# Nanobody design against Alishewanella TonB

The target is the energy transducer TonB from Alishewanella.

Target sequence: MEEARAGGEGCATIEYVVTPDYQLHDVVALDASNRFFAREAKAAILKWQWQQLPAGLLTEPVKLQTRFEFCLETVEGRCDPEQLNARTQCRGDDMLPAVGYRVLVRS

Starting nanobody, numbered sequentially: EVQLVESGGGVVQPGGSLRLSCVASRISSSLPVMAWYRQTPGNQRDWLATIMTGVPPKYADSVKGRFTVSRDNAKNTVYLQMNSLRPEDTALYYCRDLLQNYWGQGTLVTVSS

All structures and shifts in binding described here are computed predictions, not measurements.

## L31A and L99A

Assessed with L31A and L99A, the binder is predicted to underperform the template (the best design so far, here the starting nanobody). In the template, L99 in CDR3 rests against target W48, W50 and L53 and forms a backbone hydrogen bond with target Q49, while L31 in CDR1 only grazes target L96. The mutant cannot be placed reliably on the target. Losing the larger hydrophobic contact of L99 is the likelier cause, though the changes are not separated. Neither is kept.

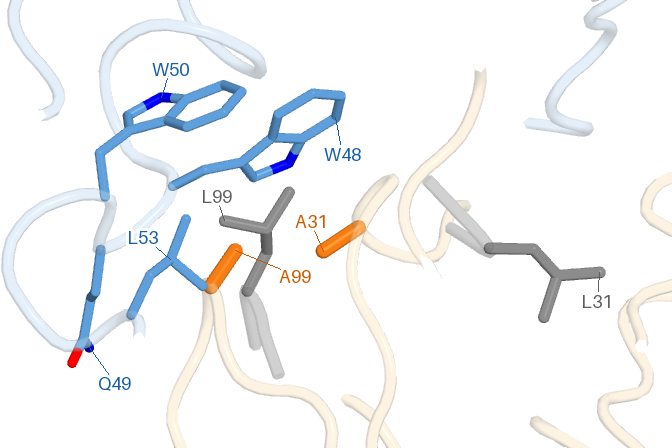
Binder changes L99A and L31A, with old side chains in gray, new ones in orange, and target W48, Q49, W50 and L53 in blue. Dashes in these pictures mark polar contacts in a single prediction; only those that persist from model to model count as bonds in the text.

## S29K

Per the model, binding after S29K moves neither up nor down relative to the template. The CDR1 serine brushes target P97, whereas the lysine brushes target D93 without forming a salt bridge. The pose shifts, and binder P32 leaves target L96. The template keeps S29.

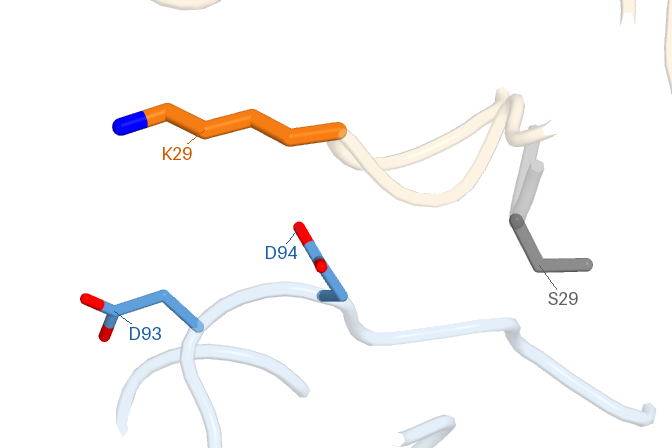
S29K near target D93 and D94, with the old binder laid onto the new pose.

## M52F and Q100R

Once M52F and Q100R are introduced, the nanobody becomes a tighter binder in the prediction. In CDR2, M52 meets only target L58, while F52 spans target L57, L58 and V62, a hydrophobic patch that plausibly suits a broad, nonpolar ring. In CDR3, R100 retains the glutamine's contact with target W48 and adds target L96. As the pose shifts, binder T53 gains target L64, and binder P32 loses target W48 and L96. Either change could supply the gain, and both enter the template.

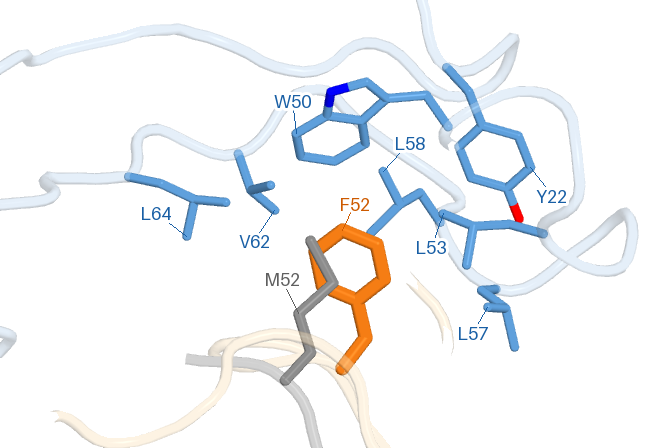
M52F among target residues including L57, L58, V62 and L64.

## I27F

The binder bearing I27F is predicted to outperform the template. I27 in CDR1 only skims target P81, M95 and P97, whereas the phenylalanine settles against target V99. Further along the loop, binder L31 now engages target L96, and binder P32 meets target W48 and L64. The ring may therefore help by seating CDR1 as a whole. I27F is carried forward.

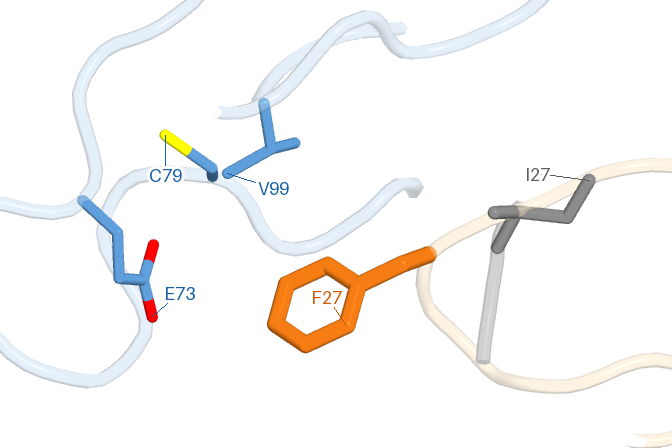
I27F near target E73, C79 and V99, with the old binder laid onto the new pose.

## F52Y

With F52Y in place, the modelled binder appears to fall far short of the template. F52 lies against target L57, L58 and V62, but the tyrosine mutant has no dependable pose. The only addition is a hydroxyl, which suggests that this hydrophobic patch lacks the room or the hydrogen-bond partner for a polar ring tip. F52 stays.

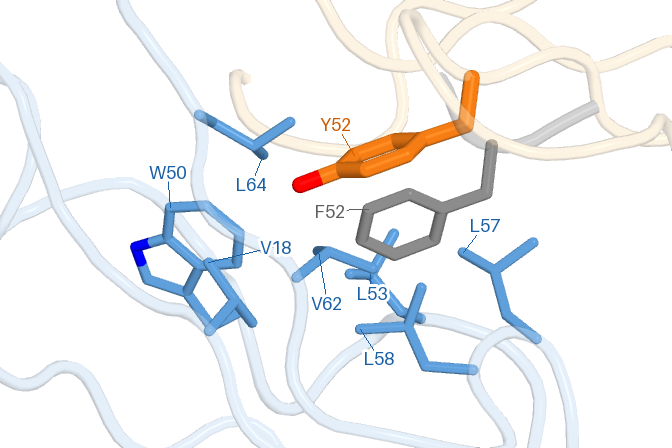
F52Y among target residues including W50, L57, L58 and V62.

## L31N

Assessed with L31N, the binder is expected to perform like the template. The leucine leans on target W48 and L96, and the asparagine hardly reaches either. These hydrophobic contacts evidently contribute little, but with no gain from the change, the template retains L31.

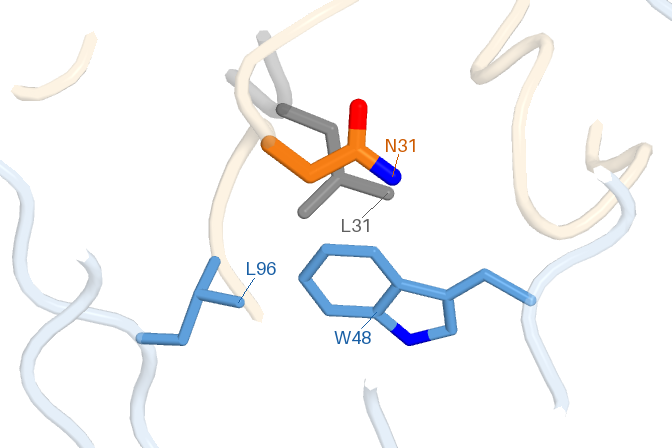
L31N beside target W48 and L96.

## L98M and L99S

Per the model, binding after L98M and L99S moves sharply downward from the template. Both CDR3 leucines contact target L53, and L99 also covers target W48 and W50. The mutant yields no trustworthy pose. As with alanine earlier, a small residue at binder position 99 probably leaves the tryptophans uncovered, although L98M may share the blame. Both changes are dropped.

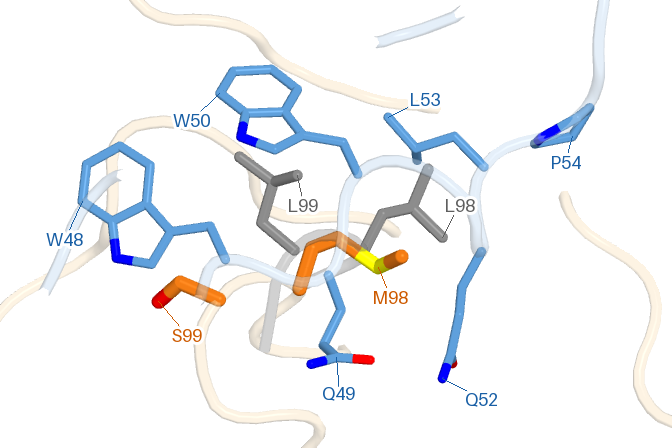
L99S and L98M facing target W48, Q49, W50, Q52, L53 and P54.

## F27N and L98F

Once F27N and L98F are introduced, predicted binding becomes weaker than the template's. Binder position 27 gives up target V99 for a faint touch on target P97. F98 holds the leucine's contact with target L53 and extends to target P54. Losing the CDR1 ring may outweigh that extra contact, or phenylalanine may fit poorly in CDR3. The template is unchanged.

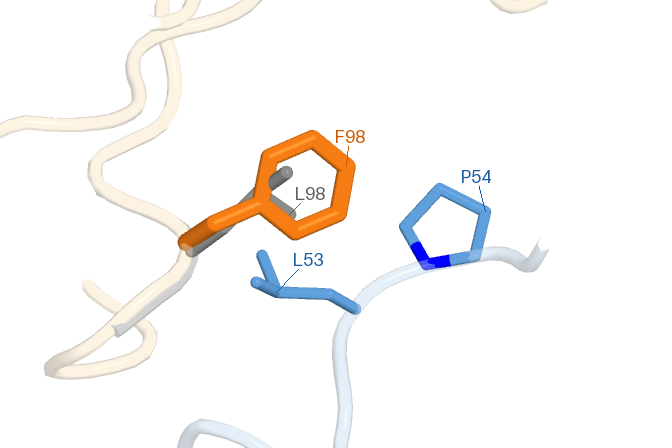
L98F beside target L53 and P54.

## F27W

The binder bearing F27W performs like the template in the prediction. Tryptophan only grazes target V99 and Y101, where phenylalanine sits firmly on V99. An aromatic residue at this position may thus matter more than that particular contact. F27 stays.

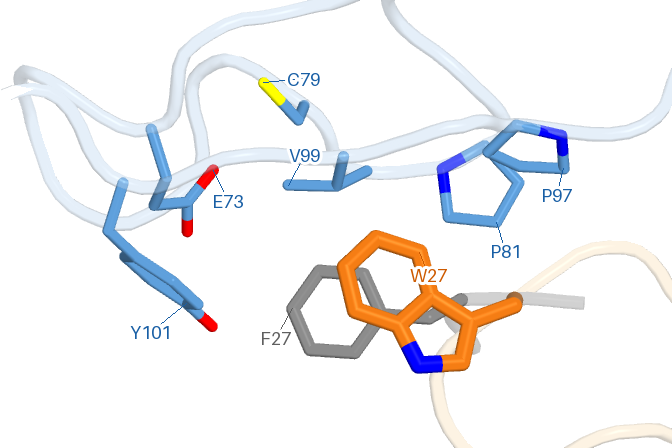
F27W near target residues including P97, V99 and Y101.

## P32I and F52I

With P32I and F52I in place, the modelled binder appears to underperform the template. I32 keeps the proline's contact with target W48 but loses target L64, and I52 keeps target L57 and L58 but misses V62. Binder F27 gains target Y101, while binder L31 leaves target L96. Thinner coverage of the target strand carrying V62 and L64 could explain the decline. Neither change is adopted.

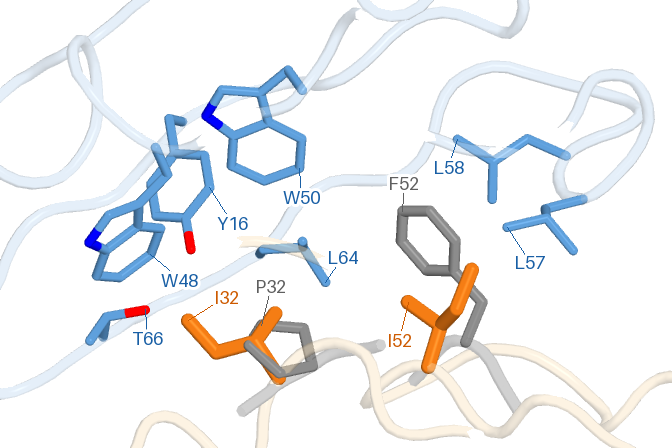
F52I and P32I with target residues including W48, L57, L58 and L64.

## G54L and R100L

Per the model, binding after G54L and R100L drops far below the template's. G54 in CDR2 lightly touches target V62, while L54 rests on target L64, which binder T53 loses. L100 only skims target W48 and Q49, giving up the arginine's firm contact with W48. A new hydrogen bond from binder K58 to the backbone of target G56 does not compensate. Lost glycine flexibility and poorer coverage of the tryptophan are both plausible causes. Both changes are discarded.

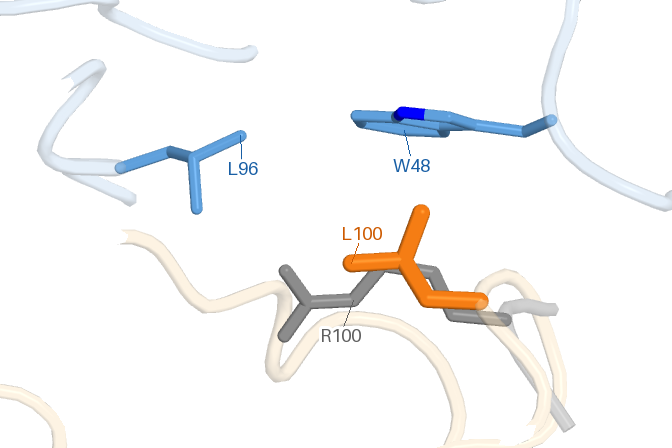
R100L beside target W48 and L96.

## L31I and T50Y

Once L31I and T50Y are introduced, the nanobody is predicted to bind more weakly than the template. I31 loses target W48 and scarcely reaches target L96. In CDR2, Y50 adds target P54 to the threonine's contact with target L57. Since L31N sheds similar contacts without penalty, the bulky tyrosine is the stronger suspect, though its contacts do not show why. Neither change is kept.

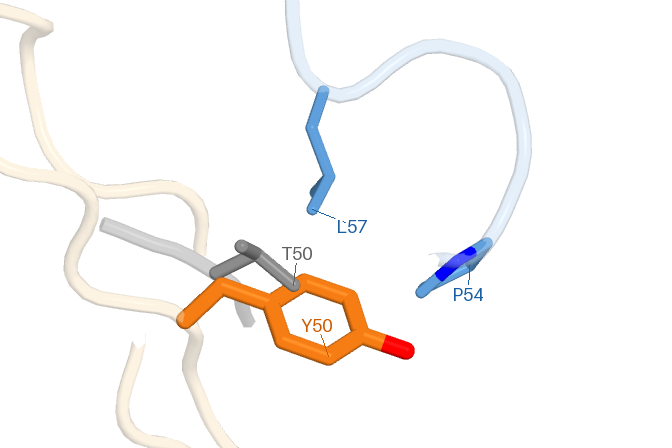
T50Y beside target P54 and L57.

## S30G and L98I

The binder bearing S30G and L98I is predicted to outperform the template. S30 has no stable contact, but the G30 backbone hydrogen-bonds to target T66 and to the backbone of target M95. Glycine may let CDR1 bend into a shape that fits against these strands. I98 keeps target L53 and adds target Q52. Binder S29 gains a hydrogen bond to the backbone of target D93, binder framework residue W47 meets target P54, and binder L31 leaves target L96. The credit cannot be divided, and both changes join the template.

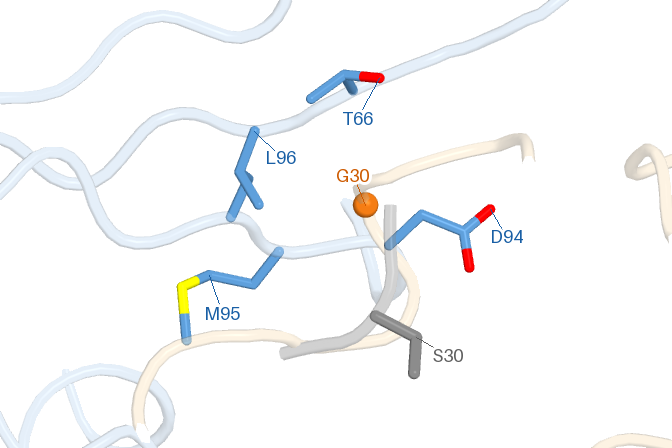
S30G near target T66, D94, M95 and L96, with the old binder laid onto the new pose.

## R100F and N101Y

With R100F and N101Y in place, the modelled binder appears to trail the template by a wide margin. F100 finds no lasting contact where arginine lies on target W48. Y101 brushes target Q49, as the asparagine does, and also target Q52. The pose shifts, bringing in contacts with target L57, D94 and V99, but CDR1 loses its hydrogen bonds to target D93 and T66 and its contact with target L64. Arginine's long, cationic side chain may suit the tryptophan better than a purely hydrophobic one. The template stands.

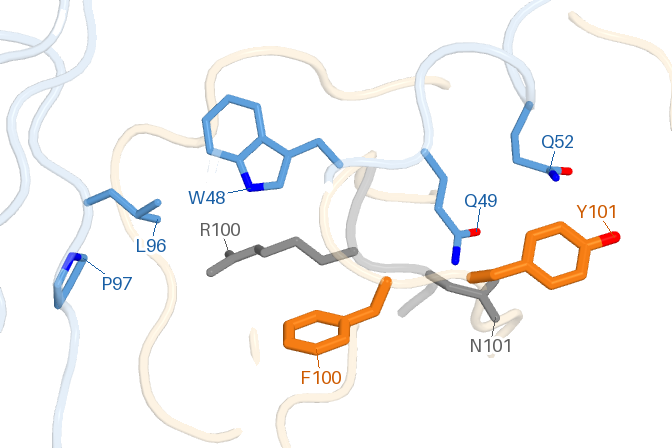
R100F and N101Y near target residues including W48, Q49 and Q52.

## S28T

Assessed with S28T, the binder is predicted to match the template. Threonine preserves the serine's hydrogen bond to the backbone of target M95 and adds packing against target P81 and M95, while binder R26 gains target V99. The extra contacts bring no evident benefit, so S28 stays.

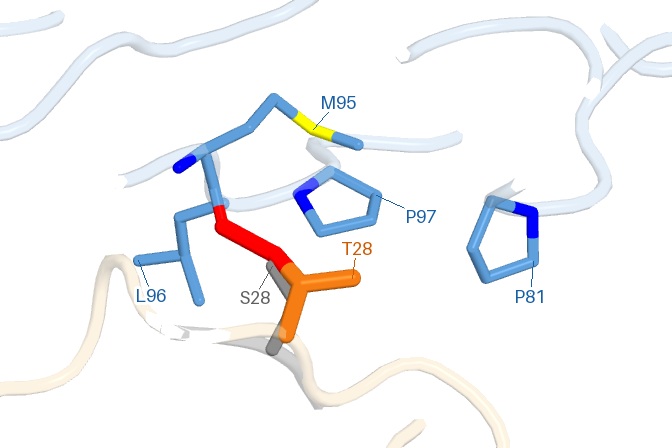
S28T beside target P81, M95, L96 and P97.

## R26N and G30Y

Per the model, binding after R26N and G30Y moves downward relative to the template. N26 loses the arginine's salt bridge to target E73 and finds no replacement. Y30 merely grazes target L96, the glycine's hydrogen bonds to target T66 and M95 disappear, and binder S29 loses its bond to target D93. A large side chain at position 30 probably disrupts the close approach of CDR1. Both changes are dropped.

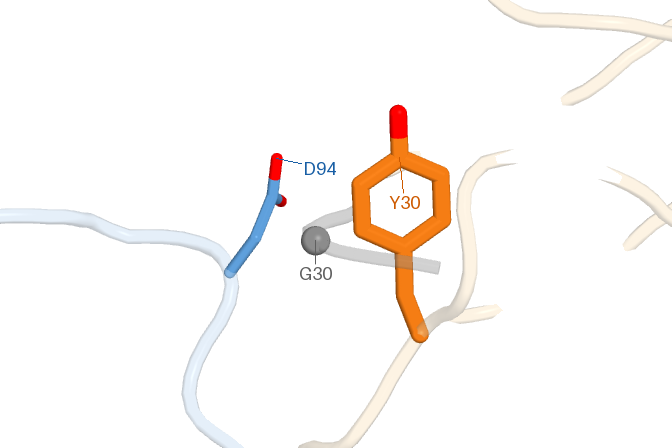
G30Y near target D94, with the old binder laid onto the new pose.

## S28Y and F52W

Once S28Y and F52W are introduced, the mutant becomes a weaker predicted binder than the template. Y28 loses the hydrogen bond to target M95 and has no steady partner. W52 keeps target L57, L58 and L64 and reaches target W50 and L53, but leaves V62. CDR1 also loses its links to target D93, T66 and L64. Either larger residue could be pushing that loop out of place, and neither is kept.

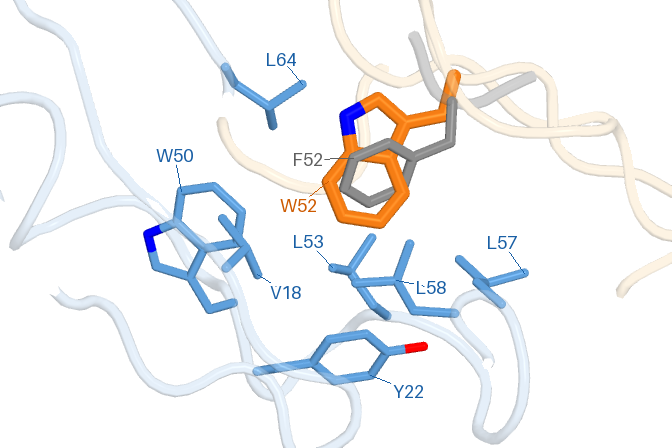
F52W among target residues including W50, L53, L57, L58 and L64.

## R26S and P32V

The binder bearing R26S and P32V is predicted to underperform the template severely. S26 trades the salt bridge with target E73 for a slight touch on target V99. V32 holds target W48 but, like isoleucine before it, loses target L64. The CDR1 hydrogen bonds to target D93 and T66 vanish, and target V62 passes from binder F52 to binder V55. Proline's rigid ring may help shape the loop, although no mutant tests it alone. The template is unchanged.

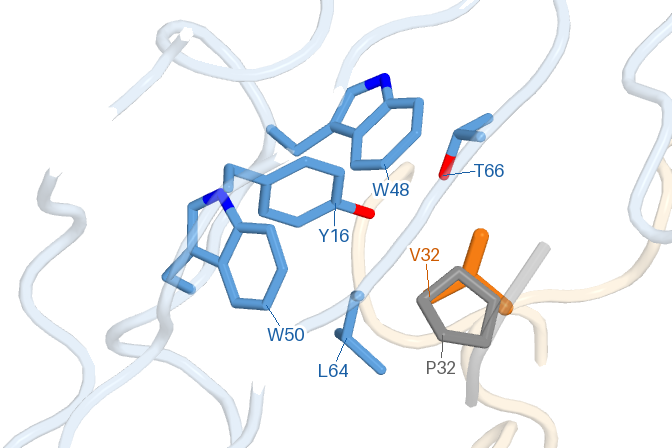
P32V among target Y16, W48, W50, L64 and T66.

## R26H

With R26H in place, the modelled binder appears to match the template. Histidine gives up the salt bridge to target E73 and only skims target C79, D80, P81 and P97. The bridge therefore seems dispensable, which points toward G30Y and P32V as the likelier problems in the earlier mutants that replace R26. The arginine stays.

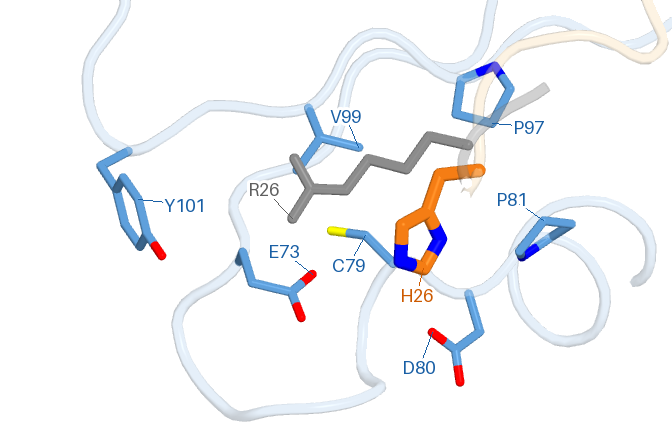
R26H near target residues including E73, C79, D80, P81 and P97.

## The design with I27F, S30G, M52F, L98I and Q100R

The best design overall carries these five changes. It is predicted to bind far better than the starting nanobody, and its interface is modelled with confidence.

Final sequence: EVQLVESGGGVVQPGGSLRLSCVASRFSSGLPVMAWYRQTPGNQRDWLATIFTGVPPKYADSVKGRFTVSRDNAKNTVYLQMNSLRPEDTALYYCRDILRNYWGQGTLVTVSS

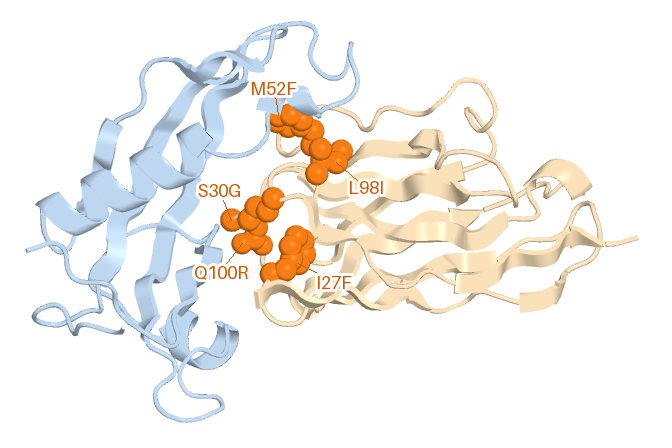
The whole final complex, with the target in pale blue, the binder in pale orange, and side chains that differ from the start as orange spheres.

## What this target wants from a binder

The predictions favor two hydrophobic anchors. Binder F52 covers target L57, L58, V62 and L64, and binder L99 covers target W48, W50 and L53 while pairing with the backbone of target Q49. Beside L99, the favored design has aliphatic I98 on target Q52 and L53, and the long, charged R100 on target W48.

In CDR1, the predictions favor a loop that can hydrogen-bond to target T66, D93, D94 and M95. That loop has an aromatic residue at 27, a small hydroxyl residue at 28, serine at 29, glycine at 30, and proline at 32 against target W48 and L64. Binder positions 26 and 31 are more forgiving, accepting histidine and asparagine respectively.

The clearest thing to avoid is tyrosine at binder position 52. On the less certain evidence of paired changes, the predictions also disfavor small residues at 99, hydrophobic replacements for R100, tyrosine at 28, 30 or 50, and loss of P32. Added bulk often gains contacts without improving predicted binding, so a change is best judged by whether the anchors and the CDR1 hydrogen bonds survive it.